# Editing a nanobody against a bacterial ammonia monooxygenase

The target was a bacterial ammonia monooxygenase, possibly a single domain of it: MQENNESPSVIEDGAWLSFACPHCHVWVTVHRPEVNCGIFRHGVFRETGQPVPPHASQPDCEQWHATDQIWGCGKPFRLSRGAGGVDDGFRVDICDYI

The starting binder was a nanobody: QVQLVESGGGLVQAGGSLRLSCAASGFPFSLNQMYWYRQAPGKEREWVAAINDDGSSTEYADSVKGRFTISRDNAKNTVYLQMNSLKPEDTAVYYCYVILSRGYWGQGTQVTVSA

Backbone model:
């Protein structure tokens, strides 16, 4: 289990947002204008390079991960603005499979 | 704005070697895993190799293990694929790839291995 002692929040570099996956701590980078609802599945299919759909079911994600079909852990997270809005930057949180 | 530009492809005899390069720009290169894929005529694109952000971890498809080596130079925003002991079945367009909020592909570079 990863610790959280020096855990960074979301790093902004121009329009790019970078952060550690809250489940497996592998770095993830997204383009801010392309963030819609902010829901993600951590992964990309190894054979095709296509991203796991943001609302893919839990059983599918678990199977893809367990059978080594994806890069990433397959688990869901949400990227959202901090409580103070635009000026507080972004945060990443574990979320349900929604 | 994300750009991935592959180079180094060409025609080579079986048993030969080639080194591919992928120049990357428009995103935080040193924070992201990089991938090589390839697509042979009439086939689906297939994964070839992957390298993590600092180059300390690499992974390869079984068909290329021991013959291909992926590497990166974060100071030059470039990822490489060294291809040795080439076989005719390695003939394909080779693509550099990165996953950000979505996947981004380069335009590809043709590798042709003659018998």
């Amino acid at each position: 289990m990863q610790e959280n002692n020096e855990s960074p929040s979301v790093i902004e570099d121009g329009a790019w947002l970078s952060f550690a996956c809250p489940h497996c701590h592998v770095w993830v980078t997204v383009h801010r204008p392309e963030v819609n609802c902010g829901i993600f599945r951590h992964g990309v299919f190894r054979e095709t390079g296509q991203p796991v759909p943001p609302h893919a079911s839990q059983p599918d994600c678990e199977q893809w991960h367990a059978t080594d079909q994806i890069w990433g852990c397959g688990k869901p997270f949400r990227l959202s603005r901090g409580a103070g809005g635009v000026d507080d930057g972004f945060r990443v949180d574990i979320c349900d499979y929604i | 704005q994300v750009q991935l530009v592959e180079s180094g492809g060409g025609l080579v005899q079986a048993g030969g070697s080639l080194r591919l390069s992928c120049a990357a720009s428009g995103f935080p290169f040193s924070l992201n895993q990089m991938y090589w894929y390839r697509q042979a005529p009439g086939k689906e694109r297939e994964w070839v190799a992957a390298i993590n952000d600092d180059g300390s971890s690499t992974e390869y498809a079984d068909s290329v293990k021991g013959r291909f080596t992926i590497s990166r130079d974060n100071a030059k925003n470039t990822v490489y694929l060294q291809m040795n002991s080439l076989k005719p079945e390695d003939t394909a367009v080779y693509y550099c790839y990165v996953i950000l909020s979505r996947g981004y592909w380069g335009q590809g570079t043709q590798v042709t291995v003659s018998a």

Residues are numbered sequentially along each chain, without antibody-specific numbering. All structures and binding outcomes here were computed rather than measured.

In the starting model, the binder's CDR1 loop lay against target Trp16 and Thr29. CDR3 reached those residues too, along with target Val30, His31, Glu34, Val44 and Gly49. Binder Tyr35, framework Trp47 and CDR2 gathered around target Trp71, while binder Tyr37 and Glu59 engaged target Arg46.

## 1. Binder Arg102

Aspartate in place of Arg102, in CDR3, gave a likely poorer binder than the starting design. Arginine had formed a salt bridge with target Glu34, and the variant could not be placed reliably. Swapping the charge probably turned attraction into repulsion.

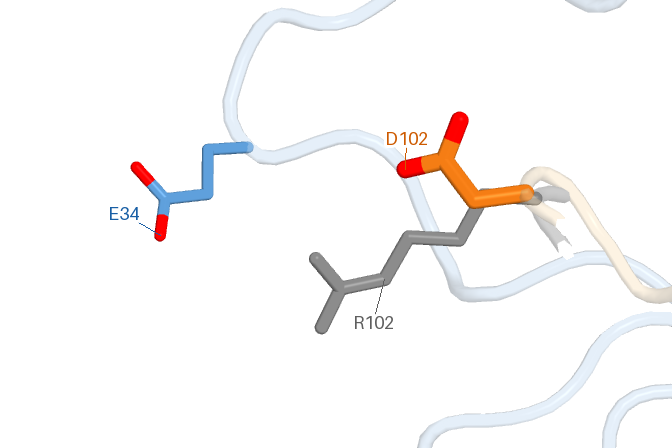
Aspartate in place of Arg102 near target Glu34, with the old side chain gray, the new one orange and target residues blue. Here and below, any dashes link polar atoms that lie close in one sampled model; some don't hold up in repeat predictions, and the text doesn't count them.

## 2. Binder Gln33

With tryptophan in place of Gln33, in CDR1, the binder was predicted to bind about as strongly. Glutamine had grazed target Trp71, and tryptophan only brushed target Val26, so the large ring apparently found little to grip. Gln33 stayed.

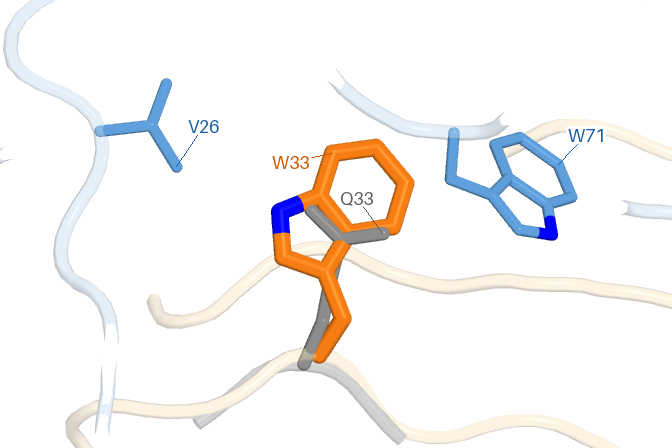
Tryptophan in place of Gln33, with target Val26 and Trp71.

## 3. Binder Ser101

For aspartate in place of Ser101, in CDR3, predicted binding got far better. Both residues packed against target Val30 and hydrogen-bonded to the backbone of target His31. Aspartate gave up serine's bond to target Glu34 but gained a backbone-to-backbone bond with target Thr29. Elsewhere, binder Tyr37 and Tyr97 lost bonds to the backbone of target Arg46 and Gly49, respectively.

A carboxylate may have suited the surroundings of His31, though this exchange of contacts hardly explained so large a gain. The variant became the running best.

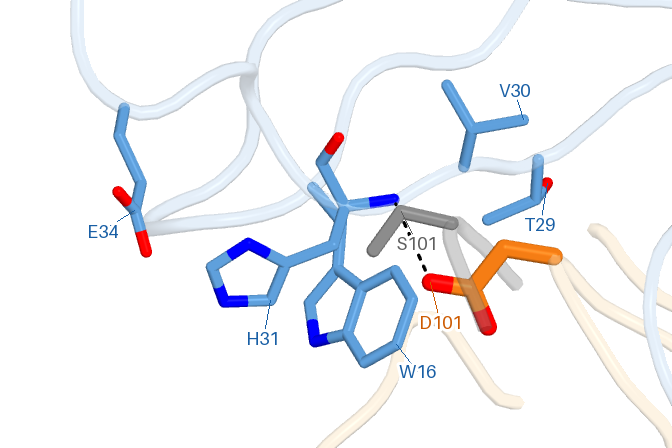
Aspartate in place of Ser101, with target Thr29, Val30, His31 and Glu34.

## 4. Binder Pro28

The computed consequence of isoleucine in place of Pro28, in CDR1, was a large loss. Proline had rested against target Trp16 and Thr29, whereas the variant had no dependable pose to explain the drop. Pro28 stayed.

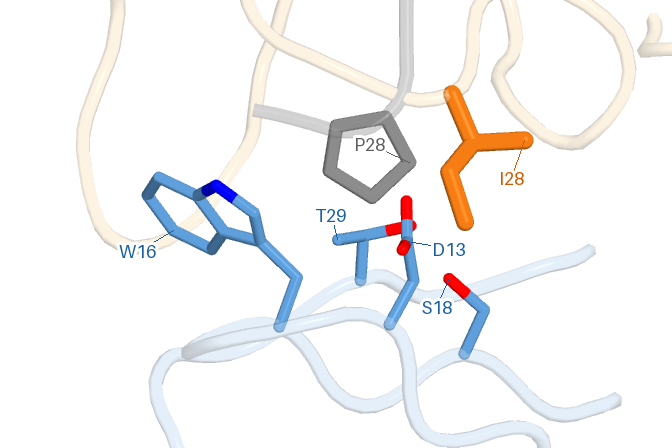
Isoleucine in place of Pro28, with target Asp13, Trp16 and Thr29.

## 5. Binder Leu31

Valine in place of Leu31, in CDR1, was predicted to be on par with the running best. Leucine had skimmed target Ser18 and Trp27; valine skimmed these and target Thr29, while binder Pro28 gained packing against target Asp13. Such glancing contacts probably mattered little, and Leu31 stayed.

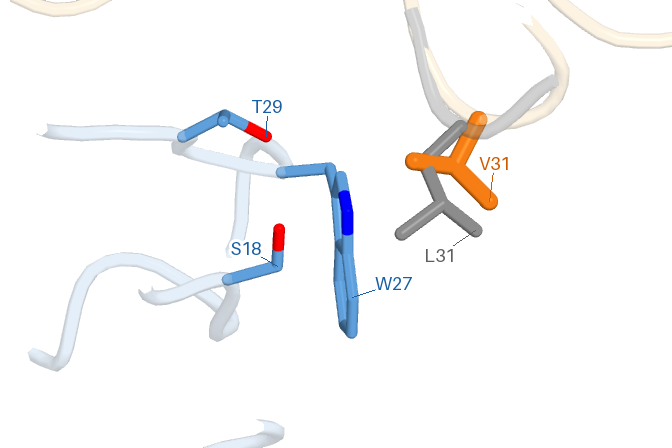
Valine in place of Leu31, with target Ser18, Trp27 and Thr29.

## 6. Binder Tyr97

Given phenylalanine in place of Tyr97, in CDR3, the binder was expected to bind more strongly. Tyrosine by now only grazed target Gly49, whereas phenylalanine packed against it. Binder Tyr37 hydrogen-bonded to target Trp71 and the Arg46 backbone, and binder Pro28 met target Asp13, although binder Asp101 lost its bond to target His31.

Removing a hydroxyl that had lost its partner may have let the ring settle against the glycine. This became the running best.

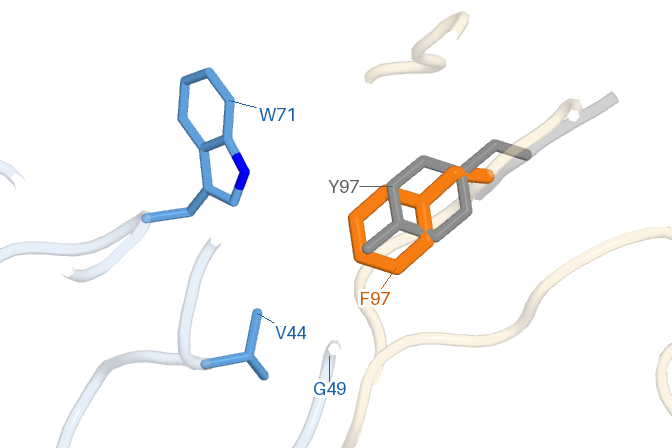
Phenylalanine in place of Tyr97, with target Val44, Gly49 and Trp71.

## 7. Binder Gly103

With arginine in place of Gly103, in CDR3, modelled binding got far worse. Glycine had shared a backbone hydrogen bond with target Gly49, and the variant found no convincing pose. So close an approach may have left no room for a side chain.

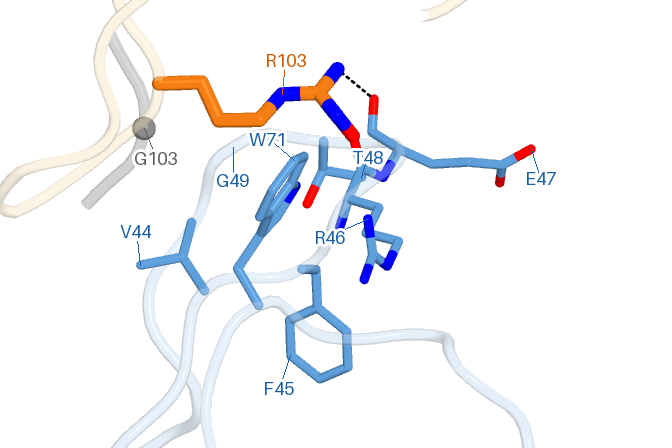
Arginine in place of Gly103, with the target loop from Val44 to Gly49, and Trp71.

## 8. Binder Leu31

Asparagine in place of Leu31 made essentially no difference to predicted binding. Leucine's light touch on target Ser18 and Trp27 became a light touch on Trp27 alone. Tolerance of a polar amide suggested an exposed edge position. Leu31 stayed.

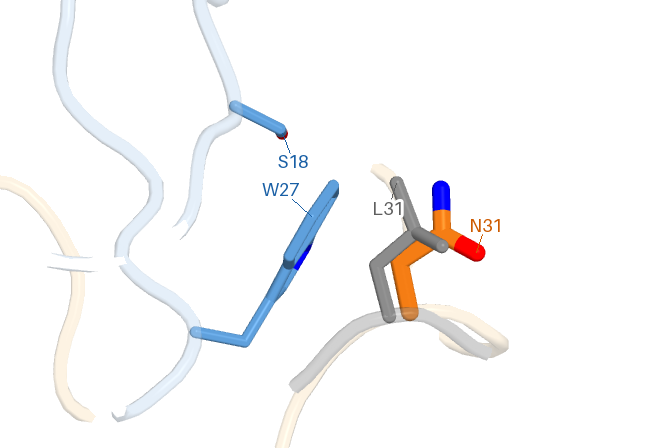
Asparagine in place of Leu31, with target Ser18 and Trp27.

## 9. Binder Asn32

Glutamate in place of Asn32, in CDR1, gave a much poorer predicted binder than the running best. It kept asparagine's hydrogen bond to target Thr29 and added packing there. However, binder Pro28 left target Asp13, and binder Trp105 lost its packing and hydrogen bond with target Thr48. The longer, charged side chain may have shifted the whole binder.

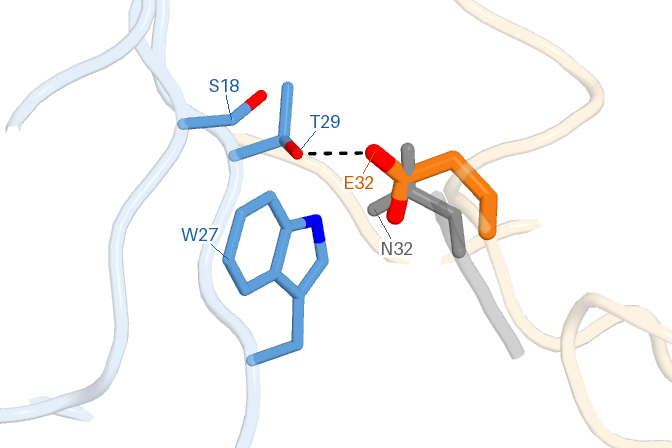
Glutamate in place of Asn32, with target Ser18, Trp27 and Thr29.

## 10. Binder Phe27

With leucine in place of Phe27, in CDR1, the binder was predicted to bind less strongly. Phenylalanine had packed against target Trp16, which leucine scarcely reached. Binder Asp101 picked up contact with Trp16, apparently too little to replace the aromatic ring.

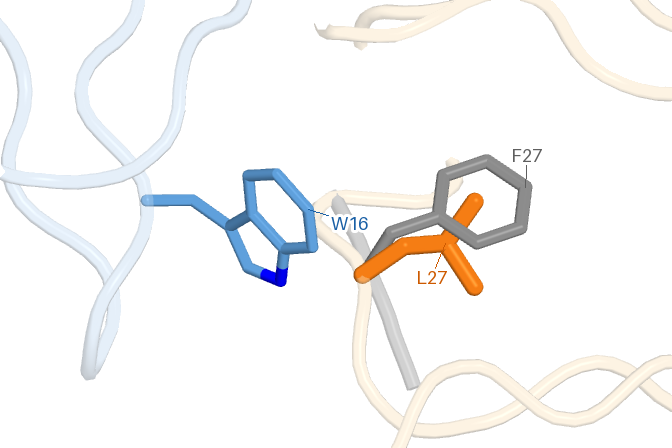
Leucine in place of Phe27, with target Trp16.

## 11. Binder Pro28

For isoleucine in place of Pro28, now on the design carrying Phe97, predicted binding got better. Proline had packed against target Asp13, Trp16 and Thr29; isoleucine kept only Asp13. Binder Asp101 gained packing on target Trp16 and His31, while binder Phe27 left Trp16 and binder Trp105 lost its bond to target Thr48.

These contacts did not clearly explain the gain. Only Phe97 distinguished this from variant 4, so the edit's effect seemed to depend on the surrounding design. This became the running best.

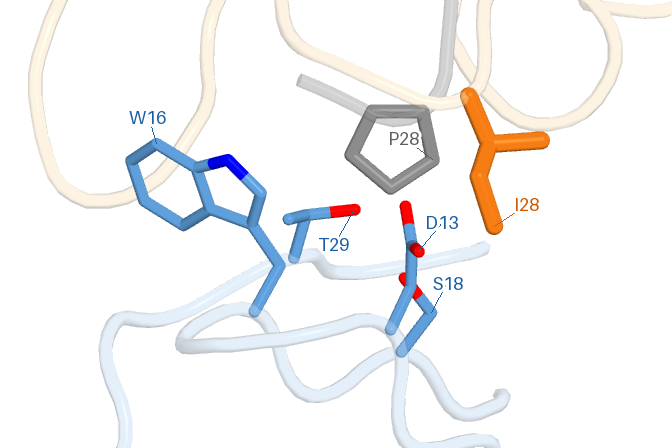
Isoleucine in place of Pro28, with target Asp13, Trp16, Ser18 and Thr29.

## 12. Binder Gly103

Proline in place of Gly103 brought a large predicted loss. Glycine had bonded to the backbone of target Gly49, and no trustworthy pose emerged with proline. Its ring restricts the backbone and removes the amide hydrogen, either of which could have disrupted that pairing.

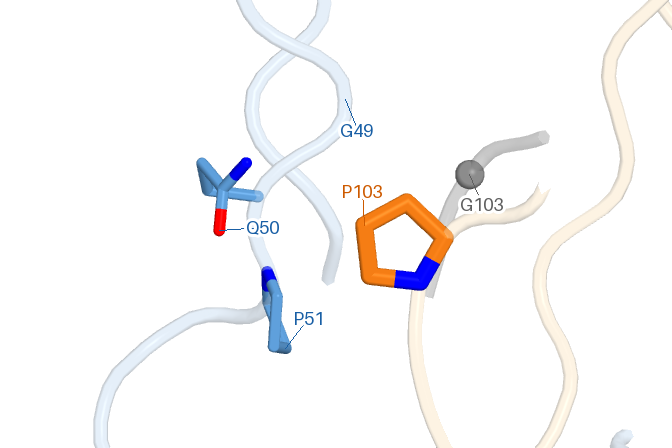
Proline in place of Gly103, with target Gly49, Gln50 and Pro51.

## 13. Binder Ile99

Phenylalanine in place of Ile99, in CDR3, made a likely poorer binder than the running best. It retained isoleucine's packing against target Val44 and Trp71 and also reached target His42, Gly43 and Gly72, but binder Asp101 lost its packing on target His31. The bulkier ring may have nudged CDR3 out of position despite touching more of the target.

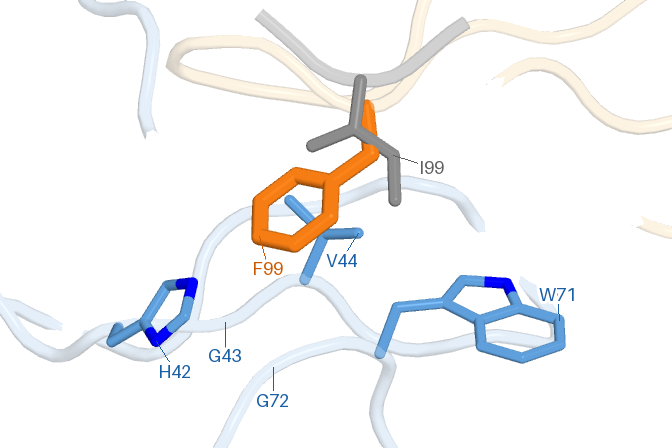
Phenylalanine in place of Ile99, with target His42, Gly43, Val44, Trp71 and Gly72.

## 14. Binder Gly103

With serine in place of Gly103, the binder was expected to bind far less strongly. Glycine's backbone pairing with target Gly49 again gave way to an uncertain pose. Since even a small side chain fared badly, the position probably needed glycine's minimal size or backbone freedom.

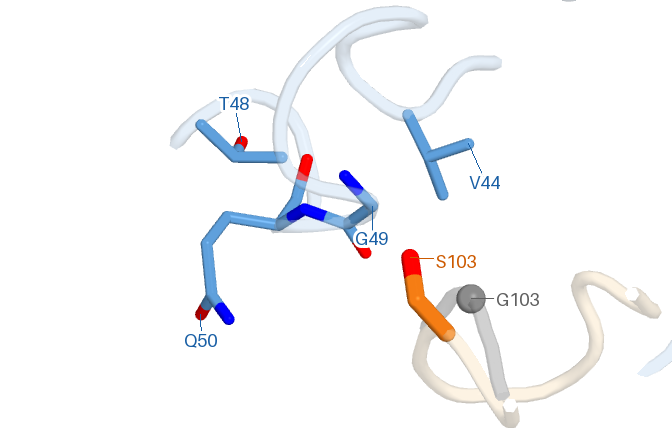
Serine in place of Gly103, laid onto the earlier design's pose, with target Val44, Thr48, Gly49 and Gln50.

## 15. Binder Leu31

For valine in place of Leu31, now alongside Phe97 and Ile28, predicted binding stayed about where it was. Leucine had brushed target Ile11, Ser18 and Trp27, while valine packed against Trp27 alone. One firmer contact seemed worth about as much as the faint ones, and Leu31 stayed.

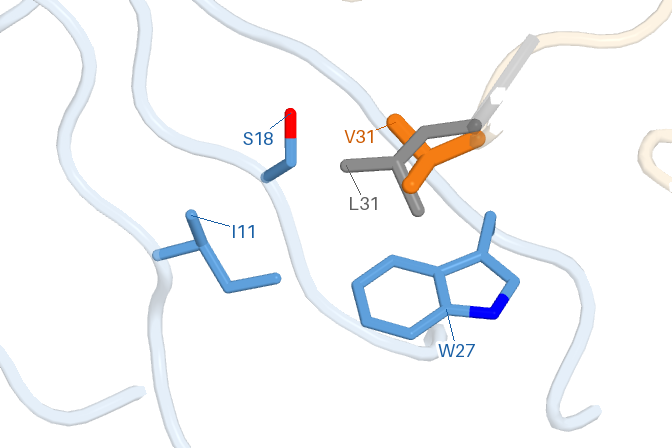
Valine in place of Leu31, with target Ile11, Ser18 and Trp27.

## 16. Binder Asp101

The computed result of leucine in place of Asp101 was a large loss. Aspartate had packed against target Trp16, Val30 and His31 and shared a backbone bond with target Thr29; the leucine variant had no reliable placement. Taken with serine's earlier showing, this suggested a preference for a short, charged side chain over a hydrophobic one.

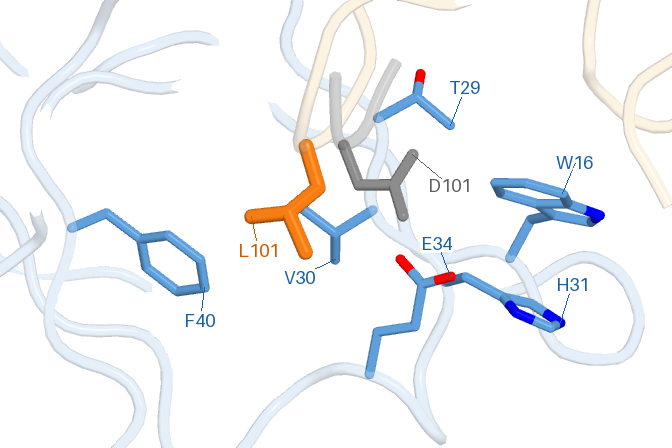
Leucine in place of Asp101, with target Trp16, Thr29, Val30, His31 and Glu34.

## 17. Binder Asp53

Asparagine in place of Asp53, in CDR2, gave a likely better binder than the running best. Both residues only grazed target Trp27. Binder Leu31 gained packing against target Ile11, while binder Asp101 lost its backbone bond with target Thr29. A neutral amide may have been easier to accommodate near the tryptophan, but the contacts offered no clear explanation. This became the running best.

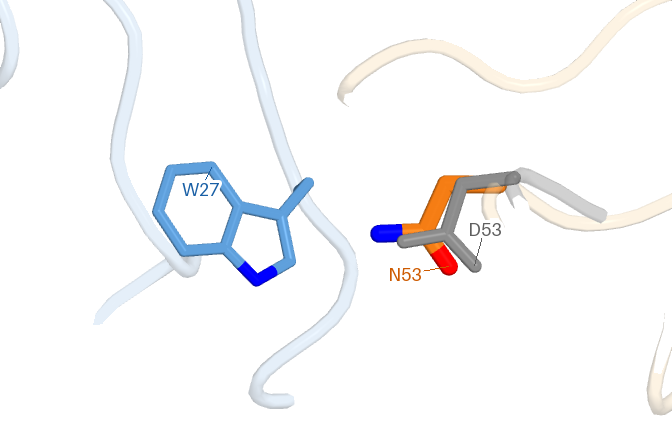
Asparagine in place of Asp53, with target Trp27.

## 18. Binder Leu100

With isoleucine in place of Leu100, in CDR3, the binder was predicted to bind less strongly. Both packed against target Trp16 and Thr29. Binder Val2 and Asp101 gained packing on target Trp16 and Val30, respectively, but binder Gly26 lost its backbone hydrogen bond to Trp16. Branching nearer the backbone may have disturbed the fit around that tryptophan.

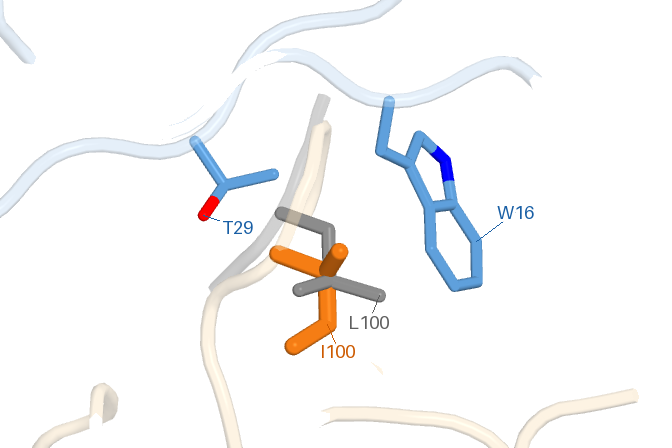
Isoleucine in place of Leu100, with target Trp16 and Thr29.

## What this target wants from a binder

The best design overall was variant 17, carrying Ile28, Asn53, Phe97 and Asp101. It had a confidently modelled interface and was predicted to bind far better than the start.

Its sequence was: QVQLVESGGGLVQAGGSLRLSCAASGFIFSLNQMYWYRQAPGKEREWVAAINNDGSSTEYADSVKGRFTISRDNAKNTVYLQMNSLKPEDTAVYYCFVILDRGYWGQGTQVTVSA

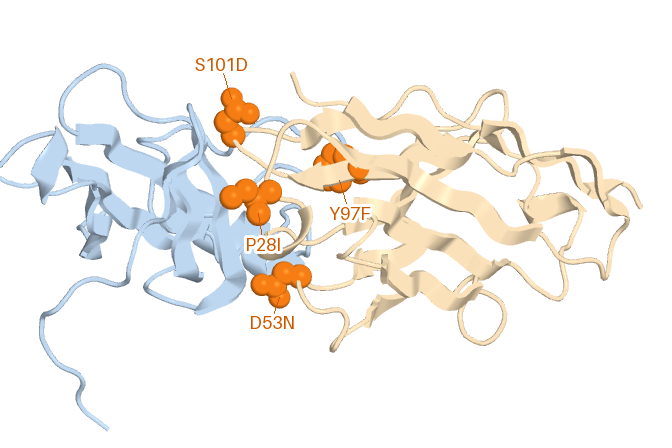
The final complex, with the target pale blue, the binder pale orange and side chains that differ from the start as orange spheres.

On the target's strands, the predictions favored binder Leu100 against Trp16 and Thr29, Asp101 against Trp16 and His31, and a short, neutral Asn32 bonded to Thr29. On the target's loops, they favored binder Phe97 and Gly103 against Gly49, with a compact Ile99 against Val44 and Trp71. Binder Tyr35, Tyr37 and Trp47 also met Trp71, and binder Gly26 bonded to Trp16, but these were never varied.

Neutral asparagine was preferred at binder position 53, and isoleucine at 28 only once Phe97 was present. Binder positions 31 and 33 tolerated the edits tried.

The predictions argued against replacing binder Gly103, putting an acid at 32 or 102, and using leucine at 27 or 101, phenylalanine at 99 or isoleucine at 100. Touching more of the target was not enough: added contacts could accompany poorer predicted binding when others were lost elsewhere.